# Interface mutations in a nanobody against a jacalin-like lectin domain protein

The target was a jacalin-like lectin domain-containing protein from Pontibacter.

Target sequence: MELLHWKQENLTSRKYTVSDENGVVGALAFKGWASNDADFSSERINLYFQRKGWLQHDVTICFKDEVIGMSKTSGFGKTTTTLVTGEQFTFGGKASDSSRDLFDEAGSSLMHFEQGSFSNSIGRISIARDIPELTKLLLVATGLYFKHLSQ

Starting nanobody, numbered sequentially rather than by an antibody scheme: EVQLVESGGGLVQPGGSLRLSCAASGFTFSSYAMSWVRQAPGKGLEWIGVIRKNGDAFYNPSLKSLVTISRDNSKNTLYLQMNSLRAEDTATYYCARPPFTIESLLSKSAVIWGQGTTVTVSS

Predicted complex (target, then binder):
């Protein structure tokens, strides 16, 4: 189990950093005051999240100016992301707490997102073993994005 | 040599239907997910959907009721059925072969594109 930490730069910030024991591995920044568009930046990859359809709350995920995936949120708050490769991930959590998970198609948790015990602006990301590095960055960005929107 | 050749484009009236084909060669078609993408004049690329090697298809939600993606692995052919066409569906339609894995997708631009077929929806 690999462990990362997320930090919201301040209570009103729309910017998050993600770090491991060696330093910052990536950052998610929402555009403007109220936009649900966001950039994820890291040394290895940069992603752009764009909200489409105000009734459907659909989100596109872009890499190098190409759409690489789409997300759709169900009436029960469960969000499924489908990539152009055909792979799917599902974001969700219990209604009674602030934690959220990304699940594979078999229903196994790939990542668990939680807030710290005494601060709403920090938390942890618990990552299943054997996730390749670029895939891990995509999943971290996606999970943190939808965790923010679920608040 | 990997090749993707789209066909079936043309002029169609609003409300009409059209089926596009993509003939694939130079690779094991049945082992790849395949996608359709479109580009309207003066606009960016818009992803239509993806079909897995087993035939399960997933769509851009804004186009879901308009399109159906299918494949015939015995003929190495990908299909796009479009119904209830509107003027805003005028575009060049491309088939695409994404890479096998997310790692390949994010480490290099391994998507293979066809040359496209043009659909014009006009009365």

All structures and binding outcomes described here were computed, not measured.

## CDR3 and the target's helical residues

Trial 1 introduced E103R/L106F into CDR3, and the model suggested that the pair lowered affinity for the target. Binder E103 had rested against target P132 and L134, forming hydrogen bonds with T135 and with the backbone of L134 and T135. Arginine only grazed T135, while binder F106 kept the leucine's hydrophobic partners and added target I68. Loss of the glutamate's hydrogen bonds was a plausible cause, although the trial did not separate the mutations.

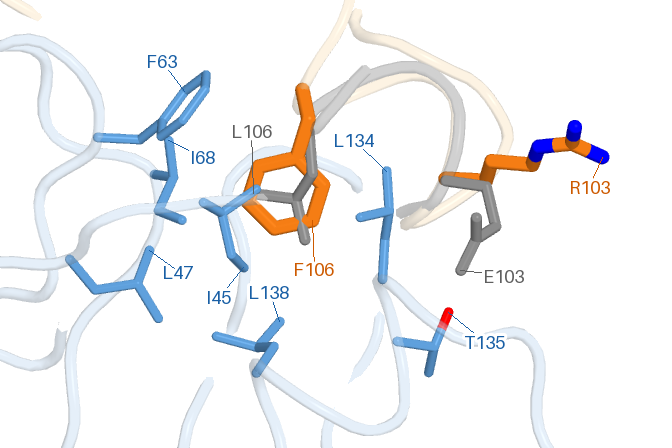
E103R/L106F with target I45, F63, I68, L134 and T135, showing old side chains in gray, new ones in orange and target residues in blue. These views use one predicted model apiece and draw its polar contacts as dashes; the discussion ignores those that don't recur across predictions.

## CDR1 and CDR2 beside target T85 and G86

In trial 2, predicted binding after A33Y deteriorated sharply. The CDR1 alanine had made only marginal contact with target T85, and the tyrosine variant could not be placed reliably on the target. The ring may have been too large for the available space.

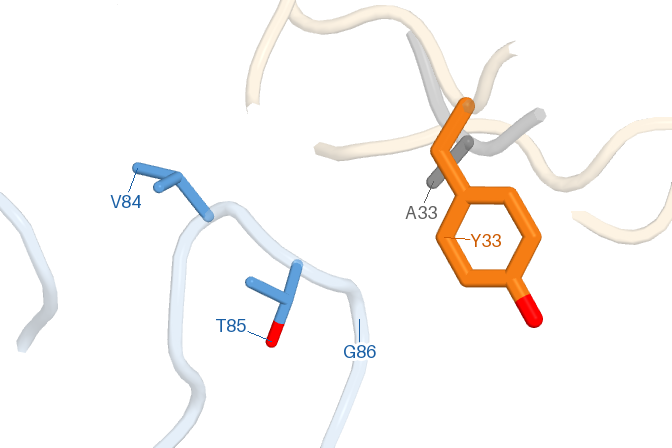
A33Y with target V84, T85 and G86.

Trial 3 tested R52Q, and there was reason to expect much weaker binding. In CDR2, R52 had lain against target G86, donated a hydrogen bond to its backbone and formed a salt bridge with target E105. No dependable binding arrangement emerged with glutamine, which is shorter and uncharged and probably could not replace these interactions.

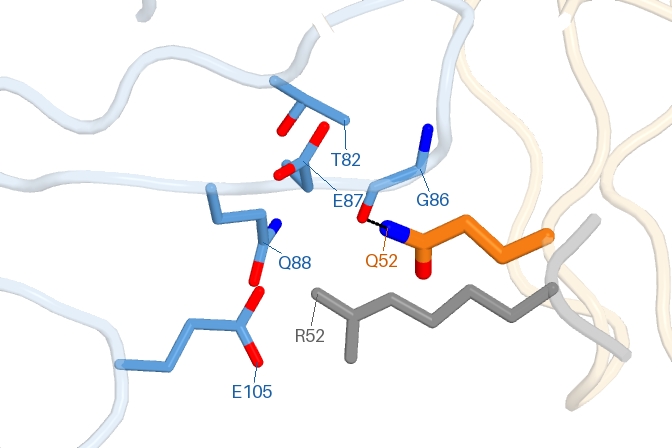
R52Q with target T82, G86, E87, Q88 and E105.

## CDR3 around target F63, I68 and E87

The L105I mutation in trial 4 seemed to hurt predicted binding. Binder L105 had fitted against target I68, V84 and T85, whereas isoleucine only skimmed these residues and F63. Binder I102 gained contact with target I68 without making up the difference. Since leucine and isoleucine are similarly hydrophobic, the result pointed to shape, with branching next to the backbone apparently fitting less well.

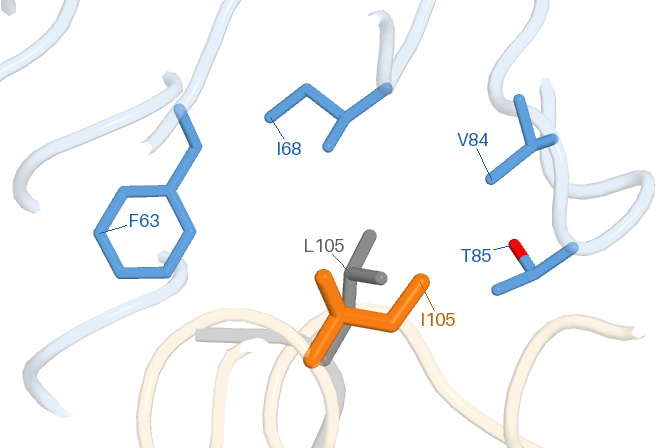
L105I with target F63, I68, V84 and T85.

Trial 5 placed L106F/S107N in the starting design, giving what was predicted to be a better binder. The ring of binder F106 retained target I45, F63, L134 and L138 and also reached I68, while binder L105 lost its hold on target I68 and V84. Binder S107 had brushed target L134, and asparagine made no consistent contact. Neither mutation could be credited from this comparison, and both were carried forward as the running best.

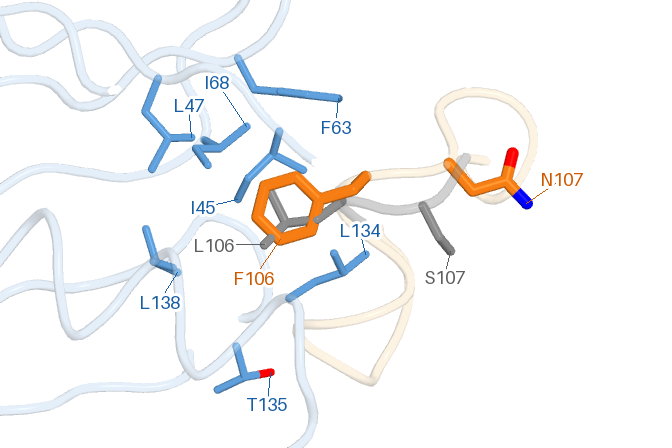
L106F/S107N with target I45, F63, I68, L134 and L138.

For F100Y in trial 6, the model suggested that affinity stayed about where it was. Binder F100 had only just reached target E87, and tyrosine found no lasting partner. The added hydroxyl apparently offered little at this peripheral position, and the mutation was not kept.

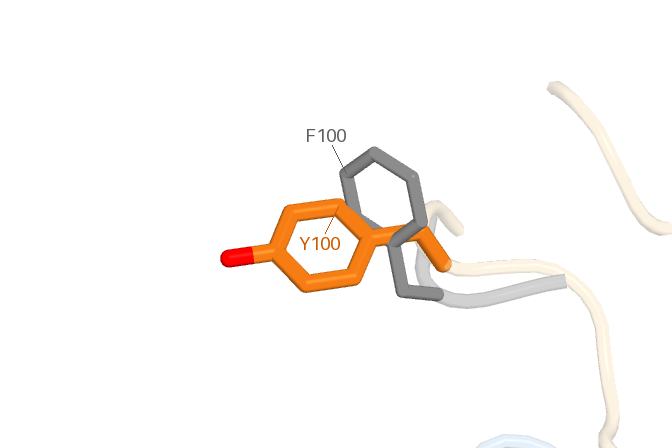
F100Y, with no target residue near enough to be drawn.

In trial 7, modelled binding after F106S deteriorated. The phenylalanine had covered target I45, F63, I68, L134 and L138, but serine made only a glancing contact with K64. Binder I102 gained target L138 and exchanged packing against E87 for a backbone hydrogen bond, while binder V50 and F58 lost target G86 and Q88, respectively. A small polar side chain probably left the hydrophobic patch poorly covered.

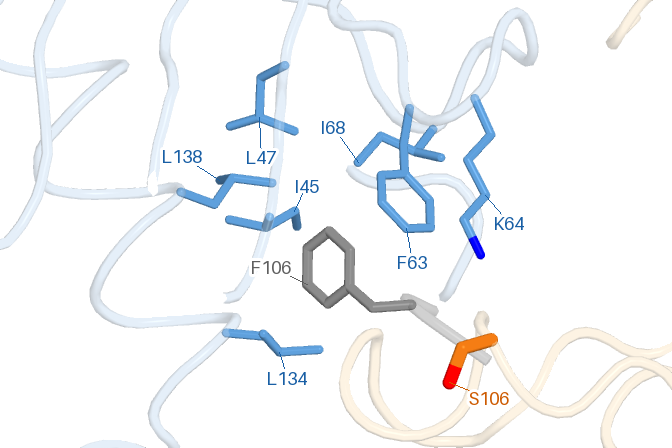
F106S with target I45, F63, K64, I68, L134 and L138.

## CDR1 and CDR3 along target V84 to E87

The A33V mutation in trial 8 seemed to do little to predicted affinity and was not retained. Alanine had lightly touched target T85 and G86. Valine sat more firmly against T85, but binder R52 lost its packing against target G86, so the effects may have cancelled. Taken with A33Y, this suggested room for a modest side chain but not for a large ring.

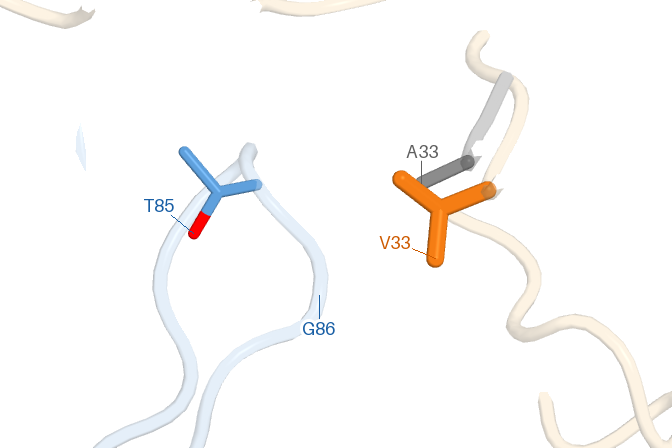
A33V with target T85 and G86.

Trial 9 combined S35G/F100L and was computed to be on par with the running best. Glycine removed the faint contact of binder S35 with target V84, and binder L100 stayed as marginal to target E87 as phenylalanine had been. Binder L105 regained target V84, whereas binder V50 and P98 lost target G86 and T85, respectively. Neither original side chain appeared essential, and the pair was not carried forward.

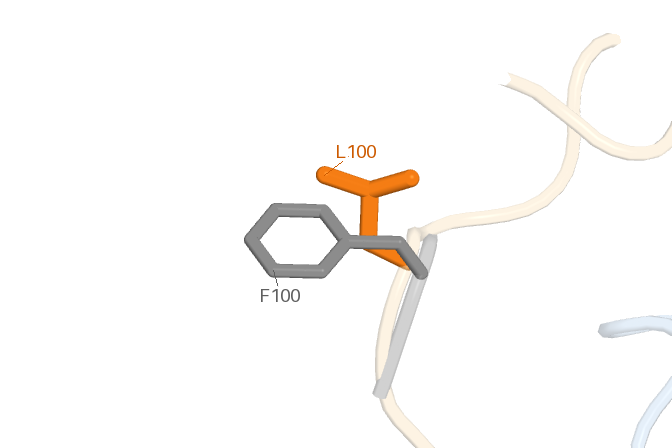
F100L, with no target residue within drawing distance.

## The center and rim of the CDR3 contact

Trial 10 tested L105D, which the model suggested left affinity far lower than before. In the running best, binder L105 lay against target T85, while aspartate scarcely reached target I68. Binder I102 picked up target T85 and L138 and traded its packing against E87 for a backbone hydrogen bond. A carboxylate is costly to desolvate among nonpolar residues, which may explain why the penalty exceeded that of isoleucine.

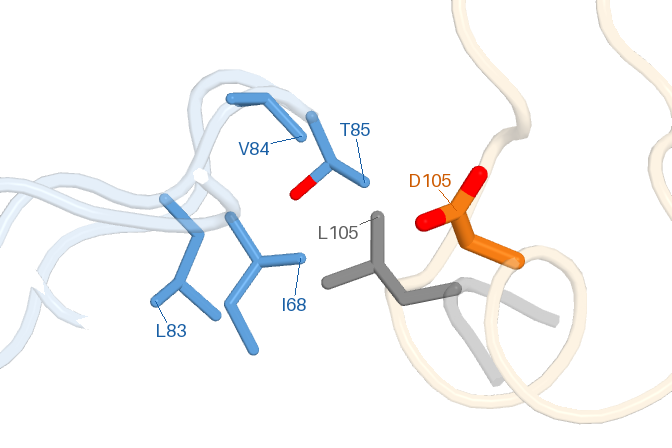
L105D with target I68, L83, V84 and T85.

With K108W in trial 11, there was reason to expect much weaker binding. Binder K108 had no persistent target contact, whereas tryptophan settled against target E66, and binder L105 recovered target I68. These added contacts did not explain the decline.

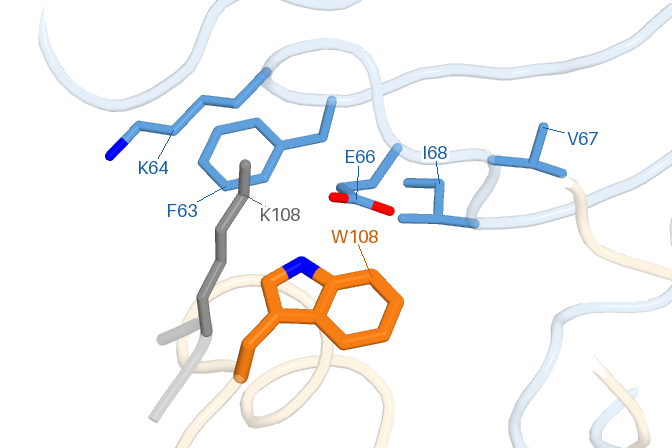
K108W with target F63, K64, E66, V67 and I68.

The F100K mutation in trial 12 seemed to help predicted binding and joined the running best. Lysine, like phenylalanine, only grazed target E87, so the contacts gave no clear explanation. A positive charge near that glutamate may have been favorable, which would fit the lack of benefit from uncharged tyrosine or leucine.

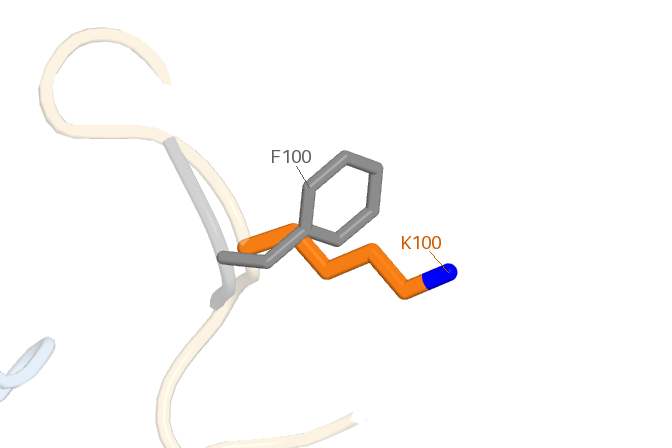
F100K, with no target residue close enough to appear.

Trial 13 made the reversion F106L, yielding a design predicted to bind better than the running best, which it replaced. Leucine held target I45, F63 and L134 but gave up the ring's contacts with L47, I68 and L138. Binder I102 took over target I68 and L138 and gained a backbone hydrogen bond to E87, while binder L105 lost target T85. The smaller hydrophobic residue may have let I102 seat better while still covering the patch that serine had vacated. The result also hinted that S107N had supplied the gain in trial 5, although the backgrounds differed.

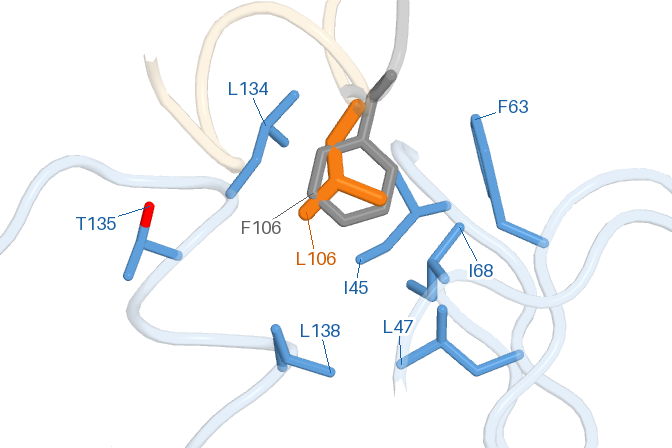
F106L with target I45, L47, F63, I68, L134 and L138.

For I102L in trial 14, the model suggested lower affinity. Binder I102 had nestled among target I68, L83, E87, T135 and L138. Leucine kept T135, L138 and the backbone hydrogen bond to E87 and added L134, but no longer packed against I68, L83 or E87. Elsewhere, binder F58, N60 and N107 lost target Q88, M70 and L134, respectively, and binder P61 gained target K52 and T60. Isoleucine's shape appeared better suited to spanning the strand and helix sides of this site, the reverse of the preference at binder position 105.

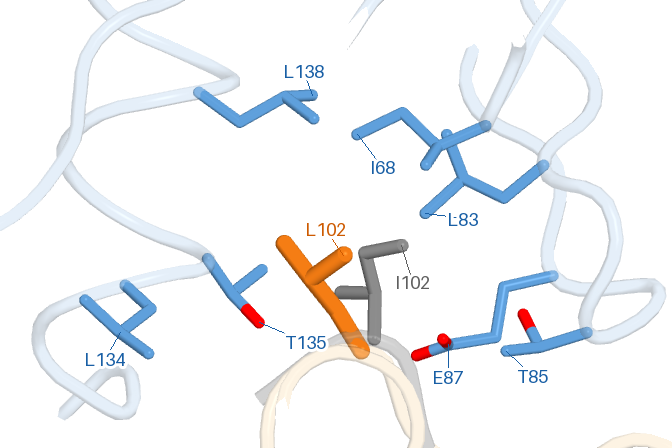
I102L with target I68, L83, E87, L134, T135 and L138.

In trial 15, computed binding after K100H deteriorated greatly. Binder K100 had lightly contacted target T85 and E87, and histidine maintained neither contact. Binder I102 also lost target I68, while binder L105 gained target V84. Histidine is mostly uncharged at neutral pH, so the direction fitted an electrostatic role for lysine, but these small contact changes did not account for the size of the drop.

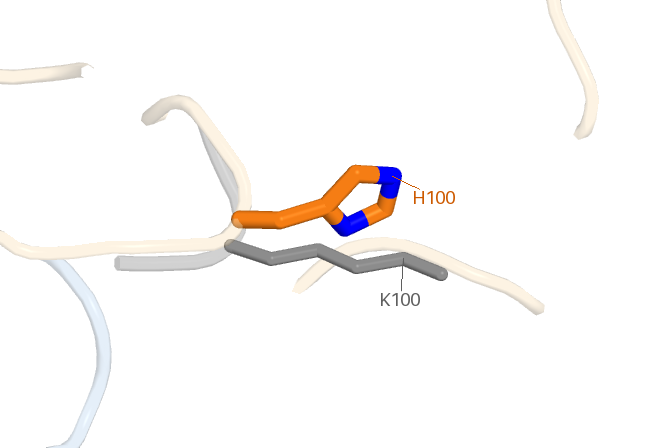
K100H, with no target residue in drawing range.

## CDR2 and the target strands at M70 and T82

Trial 16 tested F58V, and there was reason to expect stronger binding, so the mutation was kept. Binder F58 had lain against target T82 and Q88, whereas valine engaged M70 and T82. Binder R52 gained target T82 and binder P61 gained target K52, although binder N60 lost target M70. The compact side chain may have allowed CDR2 and the adjoining framework to sit more snugly on the strands.

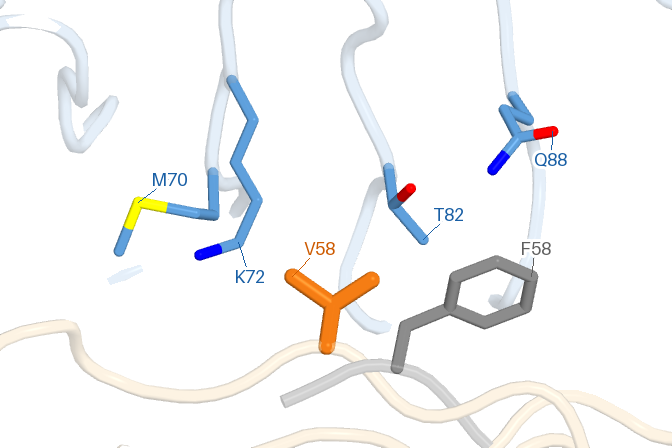
F58V with target M70, K72, T82 and Q88.

## The whole interface

The best design of the series carried F58V/F100K/S107N, with leucine restored at position 106, and was predicted to bind far better than the starting nanobody.

Final sequence: EVQLVESGGGLVQPGGSLRLSCAASGFTFSSYAMSWVRQAPGKGLEWIGVIRKNGDAVYNPSLKSLVTISRDNSKNTLYLQMNSLRAEDTATYYCARPPKTIESLLNKSAVIWGQGTTVTVSS

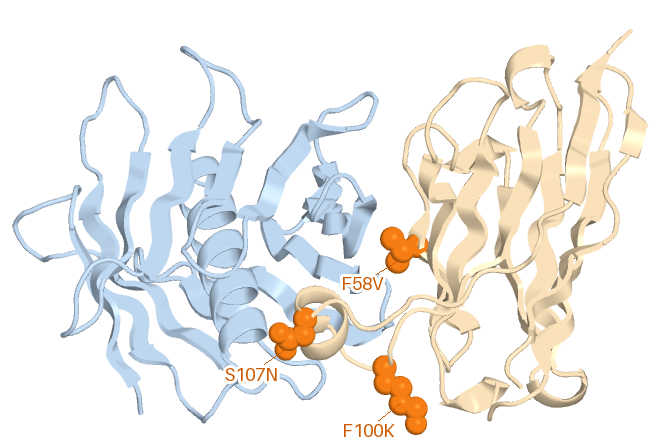
The final complex, with the target in pale blue, the binder in pale orange and the side chains that differ from the start as orange spheres.

The predictions favored a CDR3 with closely fitting aliphatic side chains: isoleucine at 102 among target I68, L83, T135 and L138, leucine at 105 beside target I68, and leucine at 106 against target I45, F63 and L134. They also favored keeping the polar anchors. Binder R52 bonded to target G86, Q88 and E105, and binder E103 bonded to the backbone of target L134 and T135, although E103 was never mutated alone. Binder W47, V50, P61 and P98 supplied further packing around target M70 and V84 but were not varied.

Elsewhere in the binder, the predictions preferred a compact hydrophobic residue at 58, a small one at 33, lysine at 100 and, less certainly, asparagine at 107. They disfavored glutamine at 52, histidine at 100, aspartate at 105, serine at 106 and swaps between leucine and isoleucine at 102 or 105. Aromatic bulk was a poor guide to predicted affinity, since rings at binder positions 33, 58, 106 and 108 each fared worse than a smaller residue in single-mutation comparisons, even where they touched more of the target.